# Swaps in a minibinder against a HypC/HybG/HupF chaperone

The starting design is an 83-residue minibinder that lays two helices against its target, a bacterial hydrogenase formation chaperone of the HypC/HybG/HupF family. Every structure and binding outcome here comes from computation, not experiment.

Target sequence: MSCAADTHCITCSDEGLPMRVVAARDDGLALCADEAGAELDVMVDLVGPVTPGDGLLVHAGVALARIA

Starting design: SPSEEEERRLERRIARVQRAIRTIQERWKEAIRRIREENPDASPEEVERLVERKNRRYENIYERLMSYLQKLMAALAAVRAAQ

Computed backbone of the complex, before any changes:
């Protein structure tokens, strides 16, 4: 297993990719960016309203949790 | 009309959640398959623990998406009934 010794491994896709909110959109979407700057629209319905700068864990285009 | 616009908005949102559920299910199958490939020397007990951890994670995601889908379906039914 190549993940770090802690319980959080950002390279393990099933735990989610950390992303930052770039812009809230309408209709339950937000534009988010990963650490490399790659952007995608993310469904944020499960975590509720977001604002630019919010950190999210994203899997399969779905925000699963907020992060610091 | 406003109610027809809301109905279409809900239909698009429902379709989006349904696609997310399908993607999650495919990722779940792949995650379980990879456990055995990535841990060829693991005992059956170790494999079972790894599988159970993955199942718990994906079951949580799946149930949250399904619960939200049910809410959207109820909202769509209400909009249609009000027309």
């Amino acid at each position: 297993m190549s993940c770090a010794a802690d319980t959080h491994c950002i390279t393990c896709s099933d735990e989610g990719l950390p992303m930052r909110v770039v812009a809230a959109r309408d209709d339950g979407l937000a534009l988010c960016a990963d650490e490399a700057g790659a952007e995608l629209d993310v469904m944020v319905d499960l975590v509720g309203p977001v604002t630019p700068g919010d950190g999210l864990l994203v899997h399969a285009g779905v925000a699963l949790a907020r992060i610091a | 009309s406003p109610s027809e616009e809301e109905e279409r908005r809900l239909e698009r949102r429902i379709a989006r959640v349904q696609r997310a559920i399908r993607t999650i299910q495919e990722r779940w199958k792949e995650a379980i398959r990879r456990i055995r490939e990535e841990n060829p020397d693991a005992s059956p007990e170790e494999v079972e623990r790894l599988v159970e951890r993955k199942n718990r994670r994906y079951e949580n995601i799946y149930e949250r998406l399904m619960s939200y889908l049910q809410k959207l379906m109820a909202a769509l039914a209400a909009v249609r009934a009000a027309q």

On helix 1, Arg9, Arg13 and Arg16 gather around target Asp27, while Val17 rests on target Met43. Helix 2 runs from target Asp14 and Glu15, past target His59 and Leu64, to target Leu46 and Asp45. Each design is made from the best one so far, called the template, and compared with it. All swaps are in the binder.

## Arg13 to Tyr, Lys54 to Arg

Arg13 forms salt bridges with target Asp27 and Asp45, and Lys54 with target Asp14. For the Tyr13/Arg54 variant, predicted binding deteriorates. The binder cannot be placed reliably, so its new contacts are unknown. Losing a positive charge between two aspartates is one plausible cost.

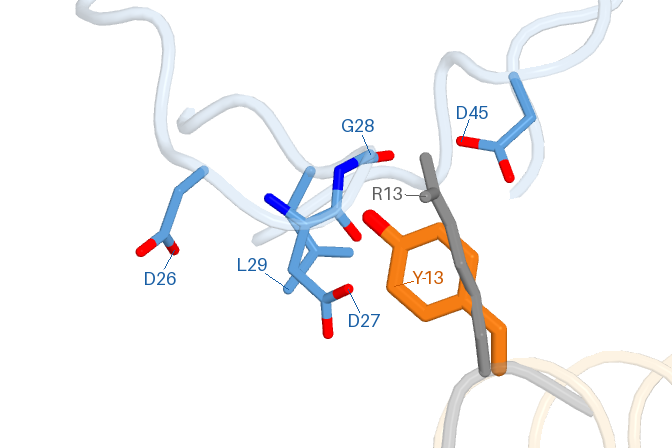
Arg13 to Tyr, overlaid on the template's pose near target Asp27 and Asp45, with the old side chain gray, the new one orange and target residues blue. Each close-up shows one of several predicted models, with close polar atoms joined by dashes; only those that persist from model to model count as bonds in the text.

## Ile24 to His, Arg33 to Ala

Ile24 rests against target Ala60, and Arg33 has no lasting contact. With His24 and Ala33, modelled binding improves greatly, and this design becomes the template.

His24 hydrogen-bonds to target His59, while Ala33 stays off the interface. The pose shifts, giving Lys54 a salt bridge to target Glu15 and Tyr58 hydrogen bonds to target Asp14. A polar partner for the target histidine likely helps, although neither swap is tested alone.

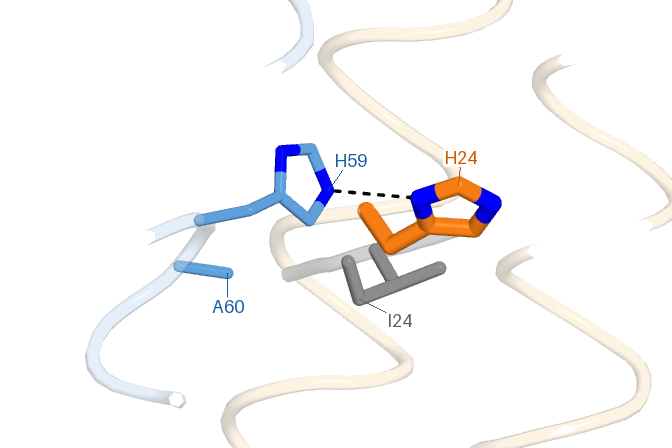
Ile24 to His beside target His59 and Ala60.

## Ala20 to Phe, Gln25 to Leu

Ala20 grazes target Ala60 and Val62, and Gln25 has no regular partner. The Phe20/Leu25 variant's predicted affinity sinks far below the template's.

Phe20 presses on target Met43, Gly61 and Val62, while Leu25 remains unengaged. The binder moves, and Lys54 and Arg57 lose their salt bridges to target Glu15. The ring may be too bulky for the earlier fit.

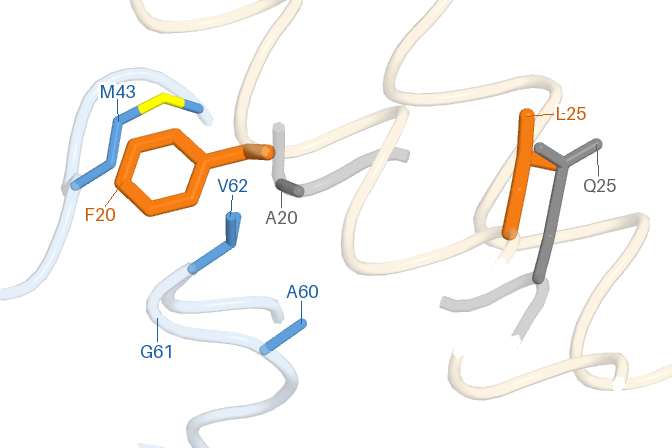
Ala20 to Phe and Gln25 to Leu, with target Met43, Ala60, Gly61 and Val62.

## Arg13 to Met, Arg27 to Leu

Arg13 bridges target Asp27 and Asp45, while Arg27 brushes target Asp14, His59 and Ala60. With Met13 and Leu27, the binder is expected to hold the target less firmly.

Met13 lies on target Met43 and Leu27 on target His59. Arg12 and Arg16 also lose their salt bridges to target Asp27, so the added packing probably fails to repay the lost charge pairing.

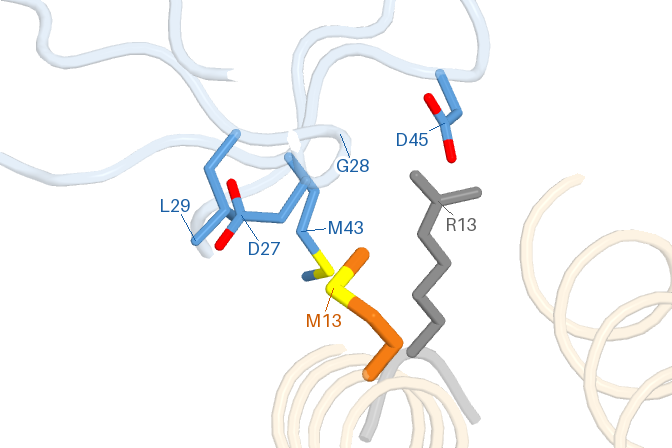
Arg13 to Met among target Asp27, Met43 and Asp45.

## Arg9 to Tyr, Ile61 to Met

Arg9 leans on target Asp27, and Ile61 on target Leu64. For the Tyr9/Met61 variant, computed binding deteriorates sharply. No dependable pose emerges, so contacts cannot show whether the lost charge or the more flexible methionine is responsible.

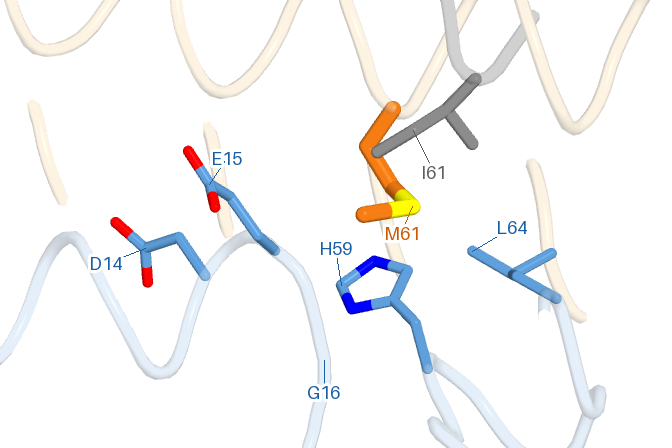
Ile61 to Met near target Glu15, His59 and Leu64.

## His24 to Glu, Arg57 to Phe

His24 hydrogen-bonds to target His59, and Arg57 forms a salt bridge with target Glu15. With Glu24 and Phe57, predicted binding improves, and both swaps enter the template.

Glu24 keeps the hydrogen bond. Phe57 gives up the salt bridge but covers target Glu15, His59 and Leu64, and Tyr58 gains packing and a hydrogen bond with target His59. Fuller enclosure of this histidine may explain the gain, and either swap could contribute.

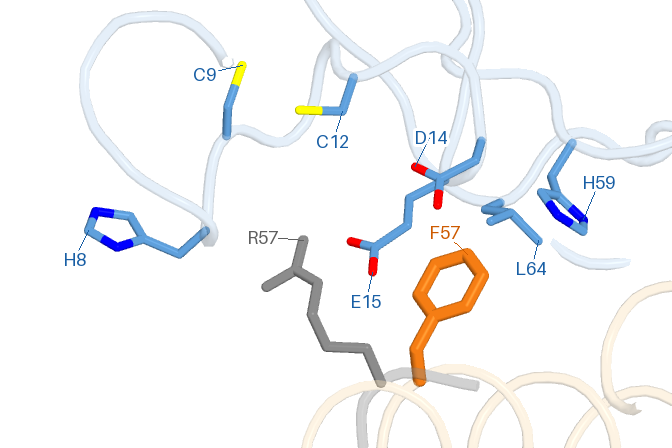
Arg57 to Phe against target Glu15, His59 and Leu64.

## Arg12 to Asn, Arg64 to Ile

Arg12 only skims target Asp27. Arg64 lies along target Leu46 and hydrogen-bonds to the backbone of target Leu64. The Asn12/Ile64 variant's modelled affinity falls far below the template's.

Asn12 finds no steady partner. Ile64 still touches target Leu46, but its side chain cannot donate a hydrogen bond, which is a likely cost. Packing by Arg16, Ala20 and Phe57 also thins.

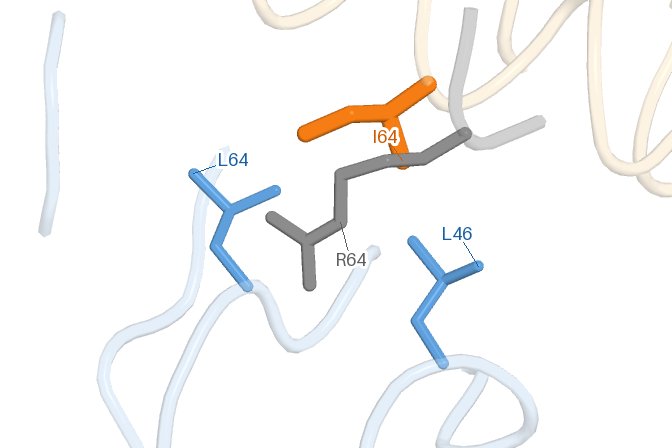
Arg64 to Ile beside target Leu46 and Leu64.

## Arg53 to His, Phe57 to Asp

Arg53 touches target His8 and pairs with target Glu15, while Phe57 covers target Glu15, His59 and Leu64. With His53 and Asp57, the binder is predicted to grip much less firmly.

The pose shifts and both new residues meet target Ser13. Asp57 sits near the like-charged target Glu15, so repulsion probably compounds the loss of the ring and the salt bridge.

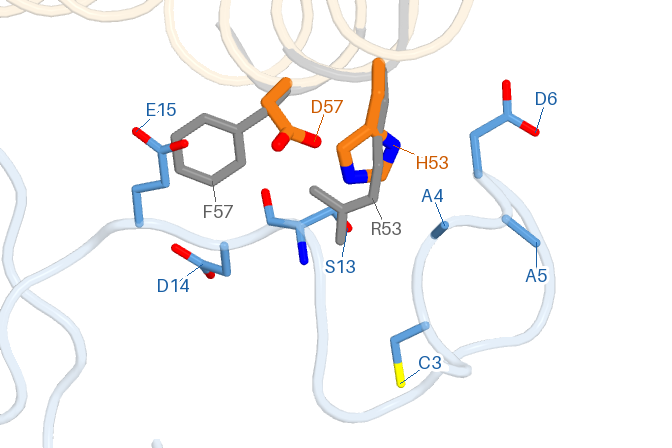
Phe57 to Asp and Arg53 to His near target Ser13, Asp14 and Glu15, with the template overlaid on the new pose.

## Val17 to Leu, Arg53 to Met

Val17 sits on target Met43, and Arg53 engages target His8 and Glu15. For the Leu17/Met53 variant, predicted binding deteriorates greatly.

Leu17 keeps the methionine contact, but Met53 holds nothing steadily, and Tyr58 loses its hydrogen bond to target His59. The missing salt bridge is a likely cause, though the larger leucine may also matter.

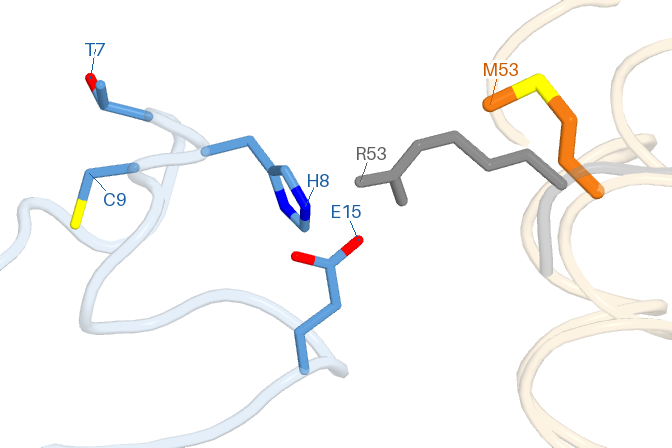
Arg53 to Met near target His8 and Glu15.

## Lys54 to Asp, Phe57 to Trp

Lys54 bridges target Asp14 and Glu15, and Phe57 spans target Glu15, His59 and Leu64. With Asp54 and Trp57, computed binding weakens severely.

Asp54 trades both salt bridges for a backbone hydrogen bond with target Thr11. Trp57 contacts target Asp14, Glu15 and Leu64 and bonds to that aspartate's backbone, but neither it nor Tyr58 covers target His59. The charge reversal and the uncovered histidine may both hurt.

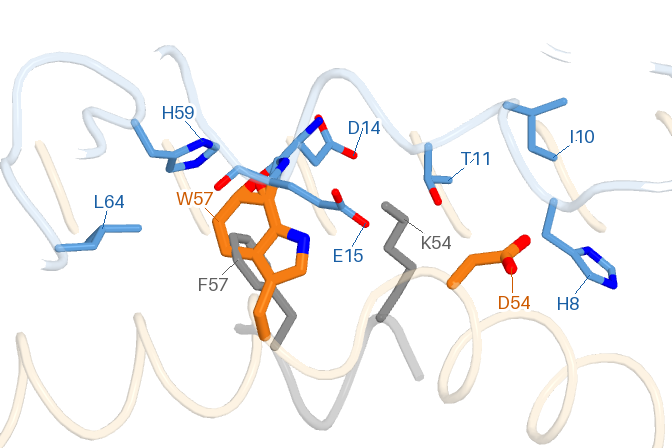
Phe57 to Trp and Lys54 to Asp, with target Thr11, Asp14, Glu15, His59 and Leu64.

## Arg16 to Leu, Glu24 to Arg

Arg16 hydrogen-bonds to the backbone of target Asp27 and lies across target Leu29 and Met43. Glu24 bonds to target His59. The Leu16/Arg24 variant's expected affinity drops below the template's.

Arg24 makes hydrogen bonds with target His59 and Ala60 and reaches target Val62, but Leu16 disengages. The loss at position 16 plausibly outweighs any gain at 24.

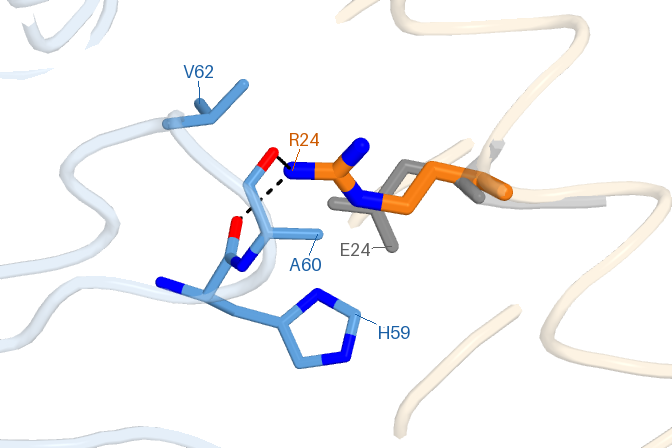
Glu24 to Arg beside target His59, Ala60 and Val62.

## Arg16 to Leu, Leu65 to Val

Arg16 engages target Asp27, Leu29 and Met43, while Leu65 meets target Leu46. With Leu16 and Val65, the modelled hold on the target is far looser. The pose is too uncertain to read. Both designs carrying Leu16 fare worse, which suggests the arginine matters without isolating its effect.

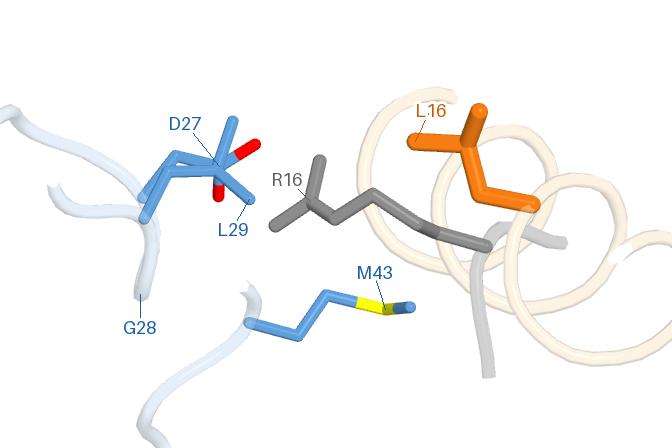
Arg16 to Leu near target Asp27, Leu29 and Met43.

## Arg53 to Thr, Arg64 to Phe

Arg53 pairs with target Glu15, and Arg64 contacts target Leu46 and the backbone of target Leu64. For the Thr53/Phe64 variant, predicted binding deteriorates steeply. There is no trustworthy pose, but the result fits earlier hints that these arginines supply useful polar contacts.

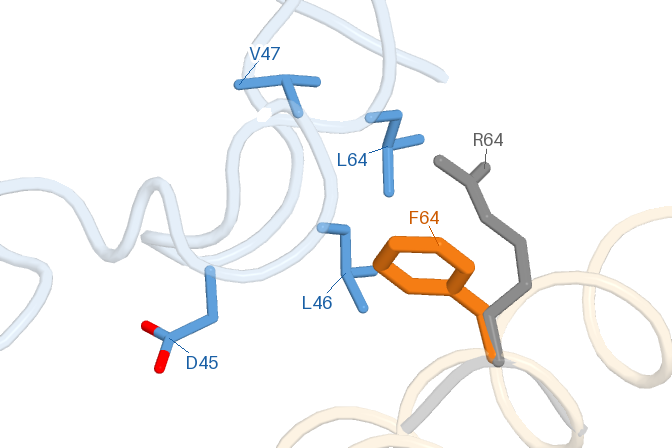
Arg64 to Phe, overlaid on the template's pose near target Leu46 and Leu64.

## Arg13 to Ala, Tyr58 to Gln

Arg13 touches target Asp27 and pairs with target Asp45. Tyr58 rests on target His59 and hydrogen-bonds to it. With Ala13 and Gln58, modelled binding weakens greatly.

Ala13 loses contact, Gln58 hardly reaches the histidine, and Lys54 lets go of target Glu15. Weakening both helices' contacts at once may explain the size of the drop.

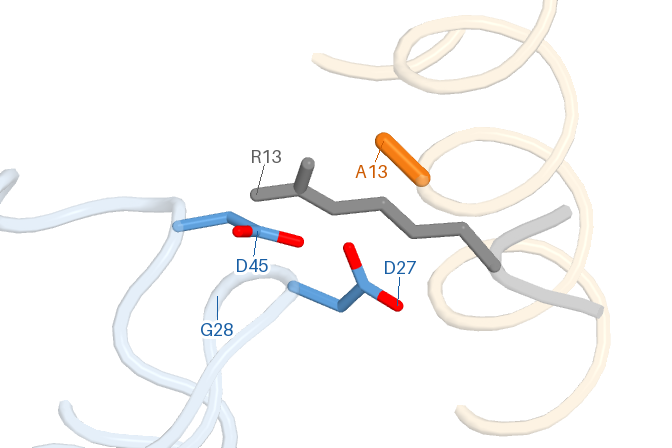
Arg13 to Ala near target Asp27 and Asp45.

## Lys54 to Val, Phe57 to Asn

Lys54 pairs with target Asp14 and Glu15, and Phe57 lies over target Glu15, His59 and Leu64. The Val54/Asn57 variant's computed affinity sinks far below the template's.

In a shifted pose, Val54 meets target Ile10, Asn57 hydrogen-bonds to target Asp14, and Glu24 loses its bond to target His59. The smaller side chains apparently cannot replace the charge and the ring.

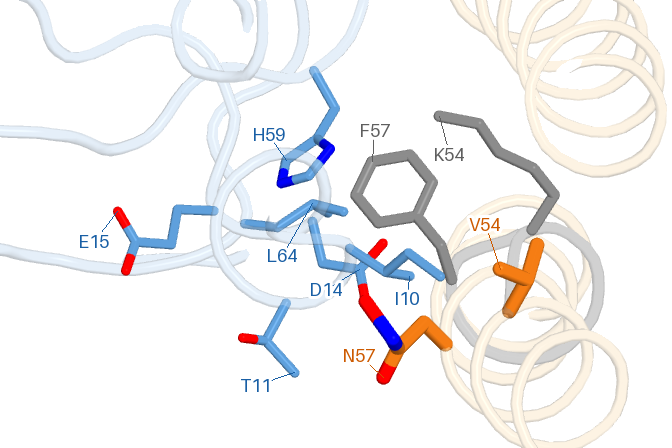
Phe57 to Asn and Lys54 to Val, with target Ile10, Asp14, Glu15 and His59.

## Arg49 to Ala, Tyr68 to Leu

Arg49 has no persistent contact, while Tyr68 touches and hydrogen-bonds to target Asp45. With Ala49 and Leu68, the binder is predicted to hold about as firmly, and the template stays unchanged.

Ala49 remains off the interface, and Leu68 sits against target Asp45 and Leu46. The new hydrophobic contact may offset the lost hydrogen bond.

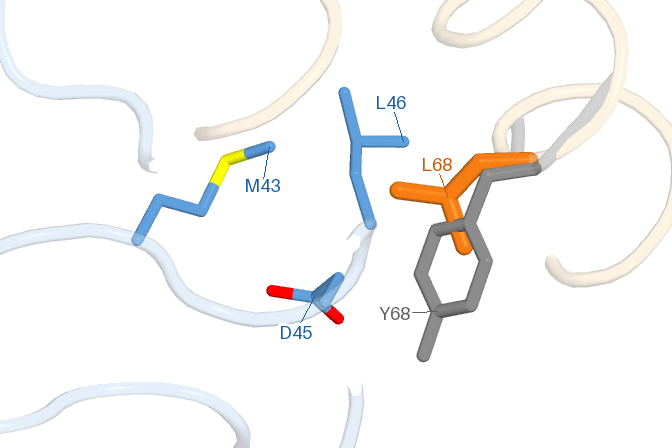
Tyr68 to Leu beside target Met43, Asp45 and Leu46.

## Arg27 to Leu, Tyr68 to Leu

Arg27 brushes target His59 and Ala60, and Tyr68 bonds to target Asp45. For the Leu27/Leu68 variant, predicted binding improves, and this design becomes the template.

Leu68 again meets target Asp45 and Leu46, while Leu27 stays marginal and Tyr58 loses its hydrogen bond to target His59. Comparison with the previous design points toward Leu27, alone or together with Leu68, but the contacts do not explain the gain.

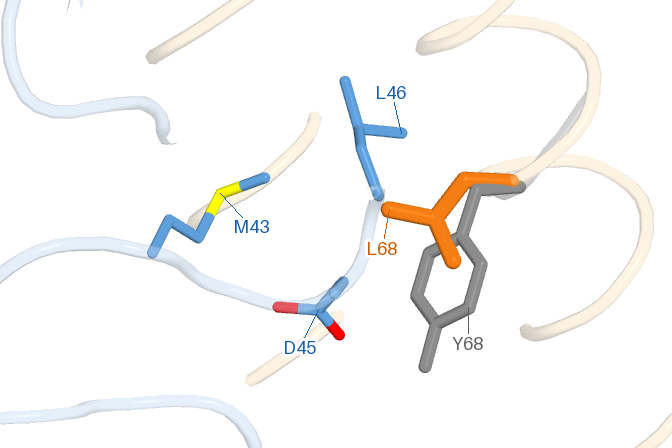
Tyr68 to Leu with target Met43, Asp45 and Leu46.

## Arg16 to Val, Tyr58 to Leu

Arg16 bonds to the backbone of target Asp27 and covers target Leu29 and Met43. Tyr58 rests on target His59. With Val16 and Leu58, computed binding weakens.

Val16 keeps the packing but loses the hydrogen bond, Leu58 only grazes the histidine, and Val17 slips off target Met43. Both replacements probably lack the reach of the originals.

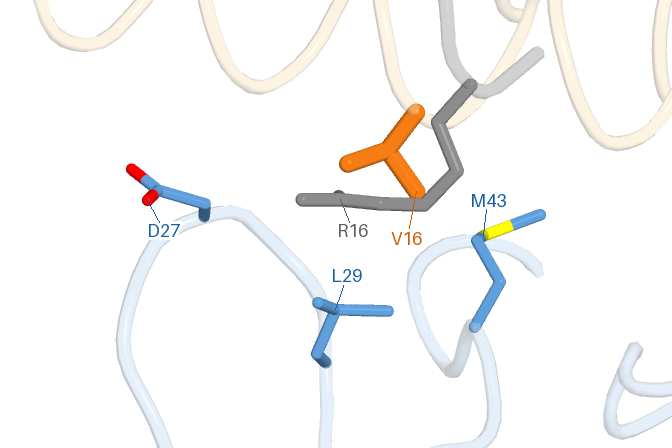
Arg16 to Val near target Asp27, Leu29 and Met43.

## The best design and what the target wants

The best design carries Ile24 to Glu, Arg27 to Leu, Arg33 to Ala, Arg57 to Phe and Tyr68 to Leu. Its interface is modelled with confidence, and its predicted binding is far better than the starting design's.

Final sequence: SPSEEEERRLERRIARVQRAIRTEQELWKEAIARIREENPDASPEEVERLVERKNRFYENIYERLMSLLQKLMAALAAVRAAQ

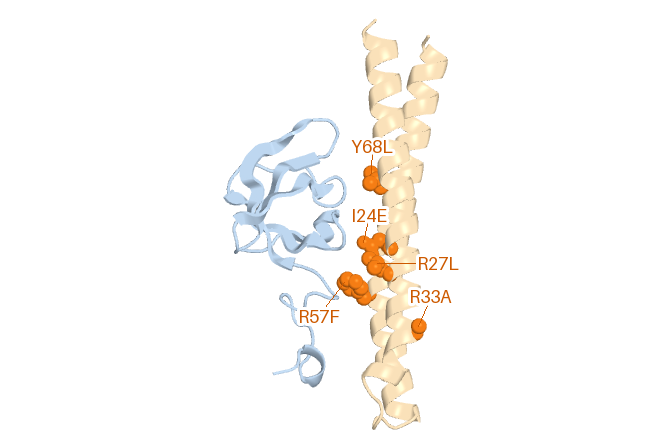
The final complex, with the target pale blue, the binder pale orange and the changed side chains as orange spheres.

Because the swaps come in pairs, the role of each position is an inference. The predictions favor positive side chains facing the target's acidic loops: Arg9, Arg12 and Arg13 toward target Asp27 and Asp45, and Arg53 and Lys54 toward target Glu15 and Asp14. They also favor arginine at binder positions 16 and 64, where one long side chain both covers hydrophobic surface and hydrogen-bonds to the target backbone.

Around target His59, they favor a hydrogen-bonding residue at binder position 24, either Glu or His, and the rings of Phe57 and Tyr58. Val17, Ile61, Leu65 and Leu68 supply hydrophobic cover for target Met43, Leu64 and Leu46.

The predictions argue against a bulky ring at binder position 20, acidic residues at 54 or 57, smaller replacements for the rings at 57 and 58, and uncharged substitutes at 13, 16, 53, 54 or 64.